# Designing a minibinder for a 2-oxoglutarate dehydrogenase E1 domain

The target is a bacterial protein containing a 2-oxoglutarate dehydrogenase E1 component/KDG C-terminal domain, and the sequence used here may be just one domain of it.

Target sequence: MAPKSLLRKEAVFSPARALAEGRWQPVLPDTDADPAAVTRLVLCSGKFYYDLVESEHRTKHPETAVARVEQLYPLPVRELRAVVESYPNLTQIVWAQEEPKNSGAWEYIGWRLRKLVEGKIPVDYVGRRRSGSAAEGSKNAHIKNQSLIVDYAFGWQFGK

The site centres on a target strand, Val123 to Arg128. Around it lie the basic residues Lys101, Arg114 and Arg129, a loop from Gly119 to Pro122, and a helix bearing Asn145, Leu148, Ile149 and Tyr152, followed by a tail with Trp156 and Phe158.

The binder has 63 residues, with two helices and a strand that pairs with the target's strand.

Starting binder: DEEEEEREIRRLKRESNELIDEILKAKGLDIYVEIGPANWSLSRIIDYYENLLEALEEVKAAQ

Modelled complex:
Amino acid sequence: MAPKSLLRKEAVFSPARALAEGRWQPVLPDTDADPAAVTRLVLCSGKFYYDLVESEHRTKHPETAVARVEQLYPLPVRELRAVVESYPNLTQIVWAQEEPKNSGAWEYIGWRLRKLVEGKIPVDYVGRRRSGSAAEGSKNAHIKNQSLIVDYAFGWQFGK
Amino acid sequence: DEEEEEREIRRLKRESNELIDEILKAKGLDIYVEIGPANWSLSRIIDYYENLLEALEEVKAAQ
Repeated sequence: MAPKSLLRKEAVFSPARALAEGRWQPVLPDTDADPAAVTRLVLCSGKFYYDLVESEHRTKHPETAVARVEQLYPLPVRELRAVVESYPNLTQIVWAQEEPKNSGAWEYIGWRLRKLVEGKIPVDYVGRRRSGSAAEGSKNAHIKNQSLIVDYAFGWQFGK
Repeated sequence: DEEEEEREIRRLKRESNELIDEILKAKGLDIYVEIGPANWSLSRIIDYYENLLEALEEVKAAQ
């Protein structure tokens, strides 16, 4: 089933809970990654974060950090820049979403991310193709495409 | 000429993204990928583009 919400229980997963407990963070950094080892930063929002961090790729790819943007509007530019700059060997940023390009946050954040890094670091995108082409009756295709988005976020390359 | 080289890099970035989408469609994968190369040399984007052409040919040959 697609909704993997809260497969891992942590004390503060949501903005509302974090705000109530005084621990609000506009960007949730990756506390498990060794900053010096990271070359790829995956950014995401919402519950798709759990698909990424609970993937088998998580332990297989120590070069990939996963951070969640909790606050999209107004964009937390200072906090995003701090996360990006915390990785001295970073060579790539990937925005990953489960929504089609025009139905998720990429339409808002994509240009802003590229501007934030001033063209110094590639900012790549992965998500579902424009909605409506994958019929409801193709649940296997939905599951496969969800998994493929995660694969791309962790560095899968075409035809390889 | 630096201006012409930058224009060619921009063209190859756009064409690479079109090839990526064509490969994914040919494989029947309902996802979209877009690269945003930064500070890539002309030779690097040419190599990337040529690798995509080869990948597309492999996908078509497998059908």

All structures and binding outcomes here are predictions from a modeled interface, not measurements. Each variant is compared with the parent sequence, the best design up to that point. Mutations are always in the binder, and residues numbered above 63 always belong to the target.

## The strand and the first helix

The first variant combines Lys27 to His with Tyr32 to Phe. Lys27, on the first helix, grazes target Trp156 and Gly159, while Tyr32, on the strand, rests against Lys101 and Tyr125 and pairs its backbone with Gly127. Computed binding goes down sharply. His27 has no lasting contact, whereas Phe32 keeps the tyrosine's partners and adds Arg129. Losing either the lysine or the hydroxyl could be responsible.

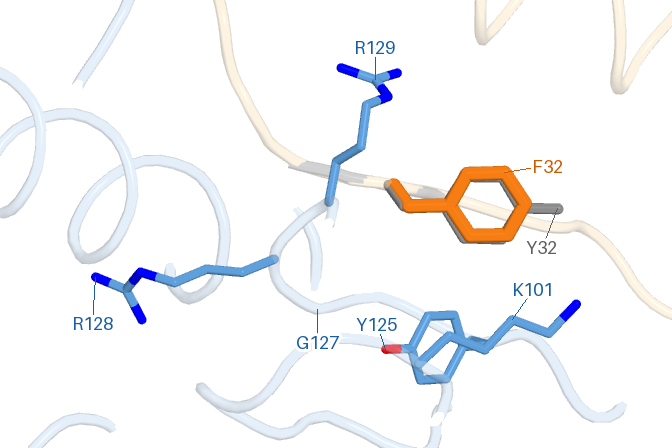
Tyr32 to Phe, with the old side chain in gray, the new one in orange, and target residues including Lys101, Tyr125 and Arg129 in blue. These views use one predicted model apiece and draw its polar contacts as dashes; the text goes by what most predictions agree on, which may be fewer bonds.

Next, Tyr32 to Trp comes with Leu24 to Lys, at a helix position that brushes target Arg129 and Tyr152. The pair is predicted to be very harmful, and no reliable bound arrangement emerges. The larger ring may fit poorly, or the lysine may disturb hydrophobic packing.

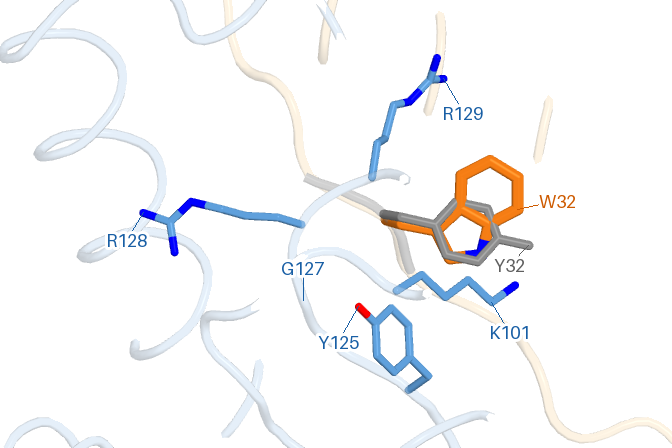
Tyr32 to Trp beside target Lys101, Tyr125 and Gly127.

Glu6 to Arg is paired with Lys25 to Ile, both in the first helix. Glu6 has no regular target partner, and Lys25 lies against target Arg129. Computed binding goes up, and both mutations enter the parent sequence. Ile25 still touches Arg129, while Arg6 stays off the interface. Relief of repulsion between two positive side chains is the likely reason, although neither mutation is tested alone. Binder Asp30 now sits near the similarly charged target Glu136.

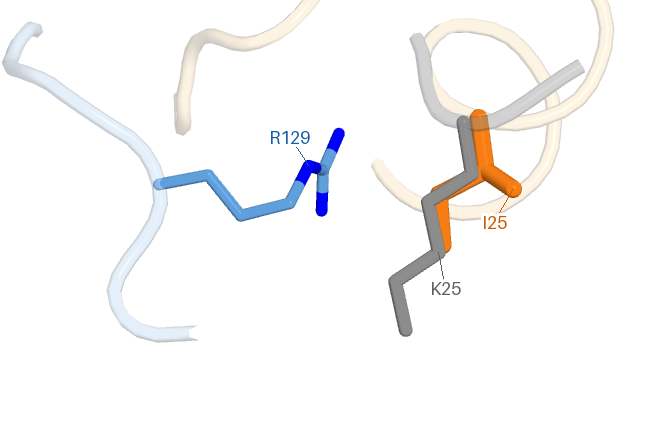
Lys25 to Ile next to target Arg129.

## The loops flanking the strand

Ala26 to Leu alters a helix position outside the interface, and Ile35 to Val shortens a loop residue touching target Asp124. Together they are predicted to be harmless but no better, so the parent sequence stays. Val35 preserves the Asp124 contact, which may be why little changes.

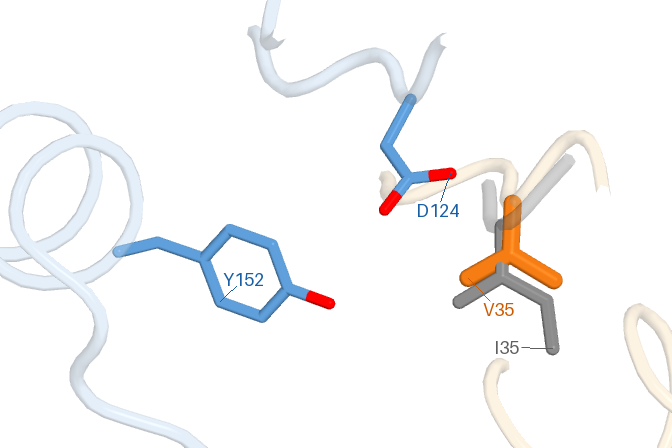
Ile35 to Val with target Asp124 and Tyr152.

Leu24 to Tyr and Ala38 to Tyr introduce two rings. In the parent sequence, Leu24 meets target Phe158, and Ala38 nestles against the target loop from Gly119 to Pro122. This variant is predicted to destabilize the complex greatly. Tyr24 retains Phe158, but Tyr38 leaves the loop to touch and hydrogen-bond with Arg114. The new bond may be a poor exchange for alanine's close fit.

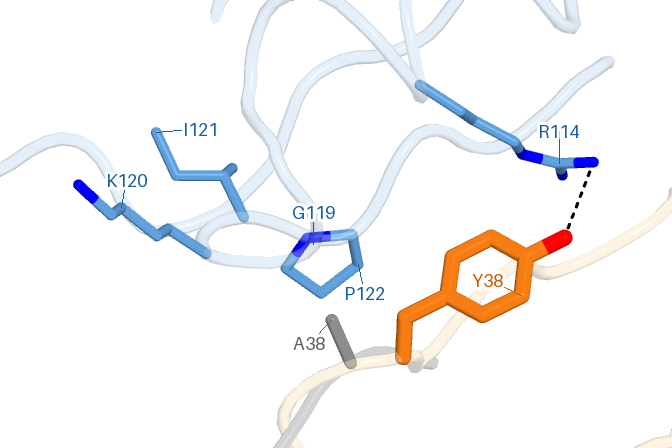
Ala38 to Tyr with target Arg114 and the loop from Gly119 to Pro122.

Another variant carries Asp30 to Gly and Glu50 to Asn. Asp30, just before the strand, forms a salt bridge with target Arg129 but lies near Glu136; Glu50, on the second helix, has no steady partner. The combination is predicted to be helpful and becomes the parent sequence. Gly30 uses its backbone to hydrogen-bond with Asn145 and the Arg129 backbone, while Asn50 remains off the interface. Glycine's flexibility and lack of charge plausibly outweigh the lost salt bridge, though Asn50 may contribute.

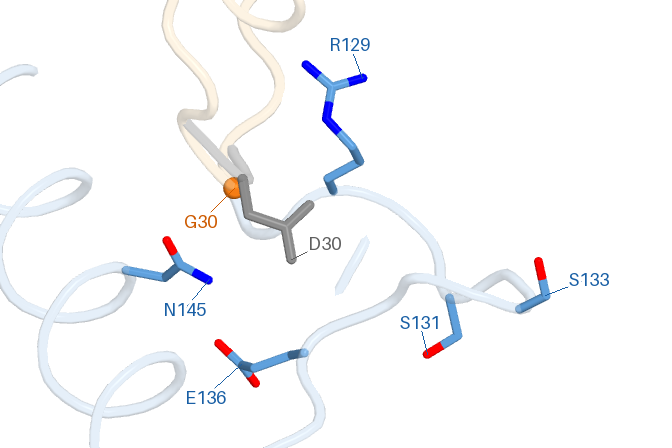
Asp30 to Gly among target Arg129, Glu136 and Asn145.

The reversal Arg6 to Glu, away from the target, accompanies Leu29 to Pro. Leu29 is a loop residue lying on target Leu148 and Trp156. Computed binding falls steeply. Pro29 only skims Arg129, Asn145 and Leu148, and binder Ile25 loses Arg129. Proline probably covers the hydrophobic patch poorly and may bend the loop.

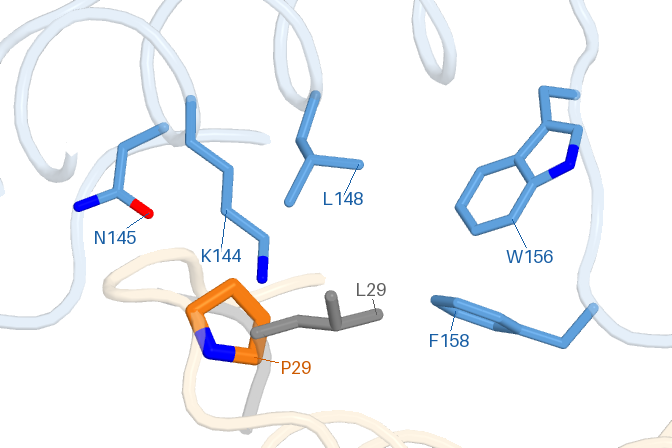
Leu29 to Pro near target Asn145, Leu148 and Trp156.

Asn17 to Asp changes a helix residue with no lasting target contact, while Gly30 to Asp replaces the glycine bonded to target Arg129 and Asn145. The result is predicted to be strongly harmful. Asp30 regains its salt bridge and keeps the backbone bond to Arg129, but loses the bond to Asn145. This supports a preference for glycine, with the caveat that Asp17 also adds negative charge.

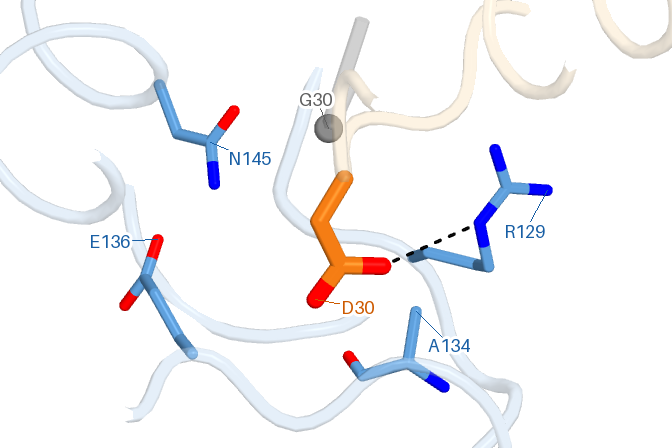
Gly30 to Asp with target Arg129, Glu136 and Asn145.

## Along the strand and its edges

Ile31 to Phe is tried with Asn39 to Val. On the strand, Ile31 contacts target Asn145 and Leu148 and bonds through its backbone to Arg129. In the following loop, Asn39 touches Lys120 and Pro122 and hydrogen-bonds to the Lys120 backbone. Computed binding drops a long way, and the binder cannot be placed with confidence. Crowding by the ring and loss of asparagine's hydrogen bond are both possible causes.

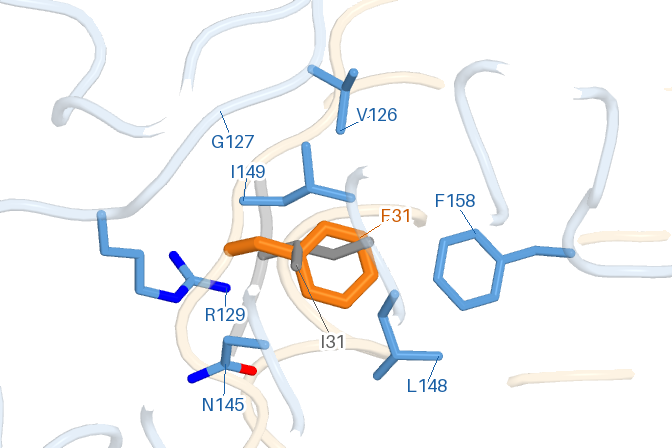
Ile31 to Phe amid target Arg129, Asn145, Leu148 and Ile149.

Ile35 to Val returns, now with Lys27 to Arg. Ile35 touches target Asp124, and in this parent sequence Lys27 hydrogen-bonds to the backbone of target Phe158. The mutations are predicted to destabilize the complex substantially. Both new residues make only glancing contact with those partners, and the hydrogen bond is gone. Valine's earlier tolerance points toward Arg27 as the cause, but that was in a different background.

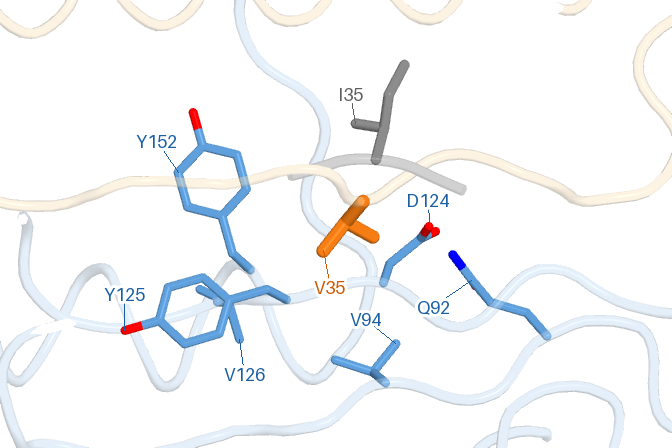
Ile35 to Val near target Asp124, Tyr125 and Tyr152, with the old binder superimposed on the new pose.

Gly30 to Ser adds a side chain beside target Arg129 and Asn145, and Leu52 to Glu changes a second-helix residue lightly touching Phe158. Computed binding goes far down, leaving no trustworthy model of the complex. Serine may resist a backbone shape open to glycine, and glutamate may be costly in hydrophobic surroundings.

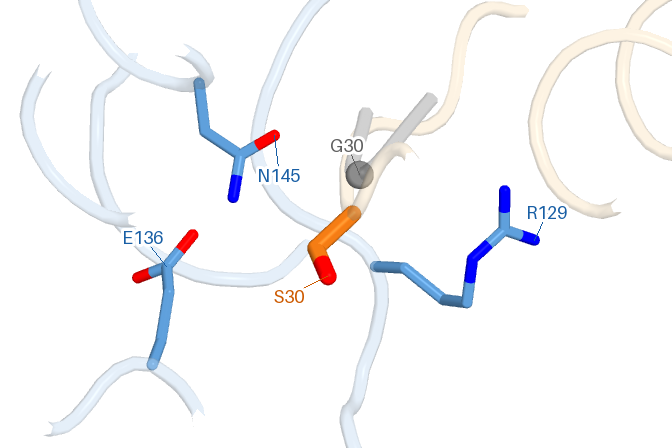
Gly30 to Ser beside target Arg129, Glu136 and Asn145.

Asp21 to Asn neutralizes a helix residue that forms a salt bridge with target Arg129, while Tyr32 to Leu removes the ring lying on Lys101 and Tyr125. These changes are predicted to be highly harmful. The binder's placement is uncertain, so the loss of charge pairing or aromatic packing is only a plausible explanation.

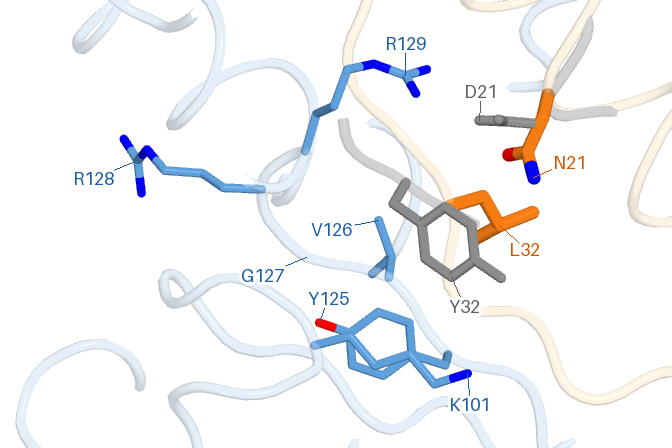
Tyr32 to Leu and Asp21 to Asn, overlaid on the earlier design's pose, with target Lys101, Tyr125 and Arg129.

Glu34 to Pro is combined with Ile35 to Val. Glu34 forms a salt bridge with target Lys101 and pairs its backbone with Tyr125, next to the contact between Ile35 and Asp124. There is a large fall in computed binding, and no dependable pose. Proline lacks both the charge and a backbone NH, so it probably disrupts strand pairing as well as the salt bridge.

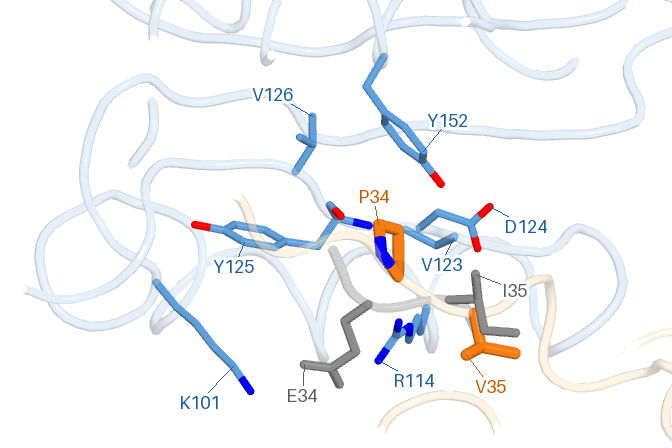
Glu34 to Pro and Ile35 to Val, overlaid on the earlier design's pose, with target Lys101, Asp124 and Tyr125.

Leu29 to Tyr and Ile31 to Ala change two residues that share target Leu148, with Leu29 also reaching Trp156 and Ile31 reaching Asn145. They are predicted to destabilize the complex severely. Tyr29 trades Trp156 for Lys144. Ala31 keeps its backbone bond to Arg129 but touches Ile149 instead of Asn145 and Leu148. Poorer coverage of the target helix and tail seems the likely cost.

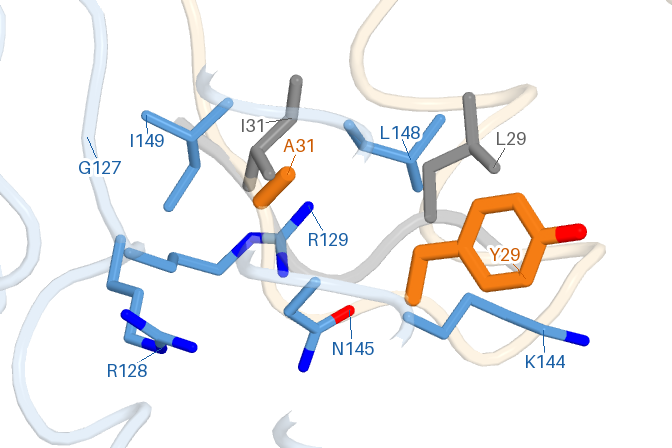
Ile31 to Ala and Leu29 to Tyr with target Lys144, Asn145, Leu148 and Ile149.

Tyr32 to His changes the ring against target Lys101 and Tyr125, and Gly36 to Leu enlarges a loop residue whose backbone bonds to Asp124. Computed binding goes down, though less drastically than in the preceding variant. His32 keeps Tyr125 and the backbone pairing but loses Lys101. Leu36 keeps its bond and adds contacts with Arg114 and Val123, while binder Ala38 and Asn39 release Gly119 and Lys120. The losses apparently outweigh the added packing.

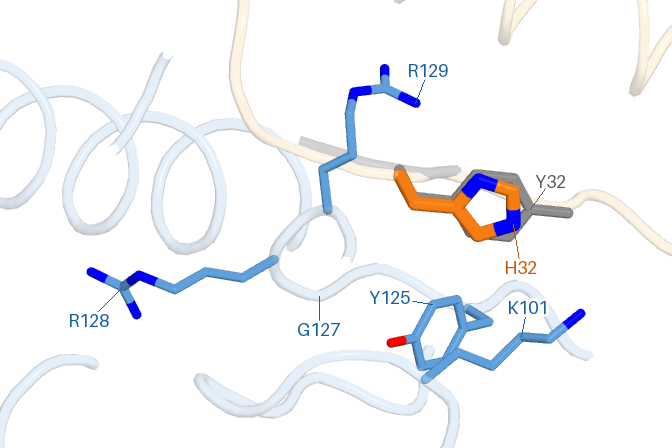
Tyr32 to His near target Lys101, Tyr125 and Gly127.

Leu29 to Ala trims the side chain on target Leu148 and Trp156, and Glu34 to Gly removes the one paired with Lys101. This variant is predicted to do considerable harm. Ala29 makes only faint contacts, and Gly34 retains the backbone bond to Tyr125 without the salt bridge. Backbone pairing alone seems unable to make up for the missing side chains.

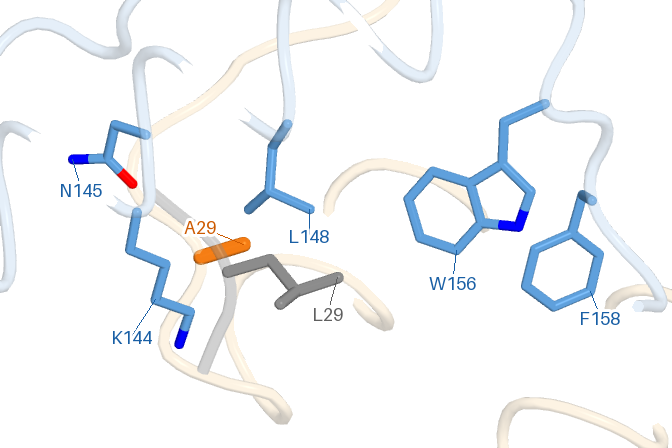
Leu29 to Ala facing target Asn145, Leu148 and Trp156.

## The second helix and the target's tail

Pro37 to Val is introduced with Ala55 to Leu. Pro37, in the loop after the strand, just brushes target Pro122, and Ala55, on the second helix, has no consistent target contact. The pair is predicted to stabilize the complex, and both mutations are kept. Val37 remains marginal, but Leu55 reaches Phe158 and Gly159. Binder Leu24, Ile31 and Val33 also gain contacts with Trp156, Ile149 and Phe158, respectively. Fuller hydrophobic packing around the tail is a reasonable explanation, although removing proline may also let the loop settle.

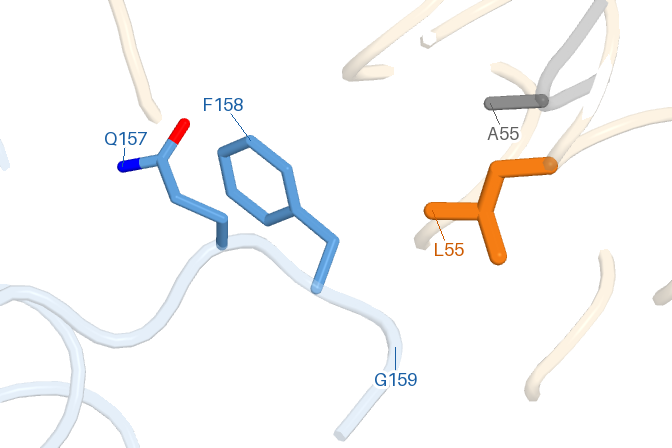
Ala55 to Leu beside target Gln157, Phe158 and Gly159.

## The whole interface

The best design carries Glu6 to Arg, Lys25 to Ile, Asp30 to Gly, Pro37 to Val, Glu50 to Asn and Ala55 to Leu. Its computed binding is far above that of the starting binder, and its interface is modeled with confidence.

Final binder: DEEEERREIRRLKRESNELIDEILIAKGLGIYVEIGVANWSLSRIIDYYNNLLELLEEVKAAQ

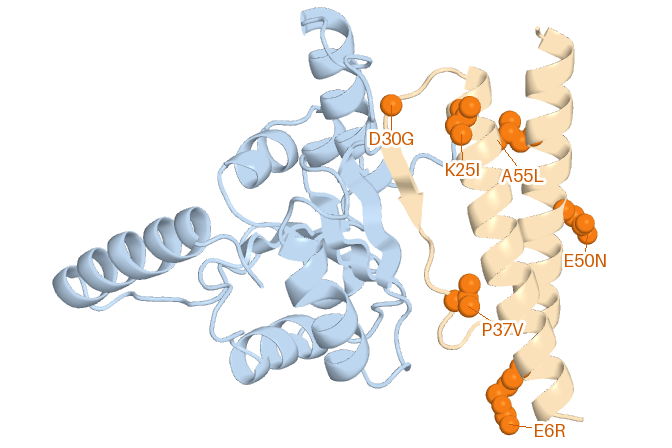
The final complex, with the target in pale blue, the binder in pale orange, and side chains that differ from the start as orange spheres.

Because the mutations come in pairs, preferences at single positions remain inferences. The predictions favor a binder whose backbone pairs with target Arg129, Gly127 and Tyr125 through positions 30, 32 and 34. They favor glycine at 30, tyrosine at 32, and glutamate at 34 for its salt bridge to Lys101. Beside target Arg129, the preferred combination is acidic Asp21 and uncharged Ile25.

Against the target's helix and tail, the predictions favor aliphatic side chains: leucine at 24, 29, 52 and 55 and isoleucine at 31, with Lys27 bonding to the Phe158 backbone. At the other end, small Ala38 and polar Asn39 suit the target loop.

They disfavor proline at 29 or 34, shrinking 29, 31 or 34, large rings at 29, 31 or 38, charges at 24 or 52, and each replacement tried for Gly30 or Tyr32. Overall, they favor added hydrophobic contact around target Phe158 that leaves the strand and its existing contacts intact.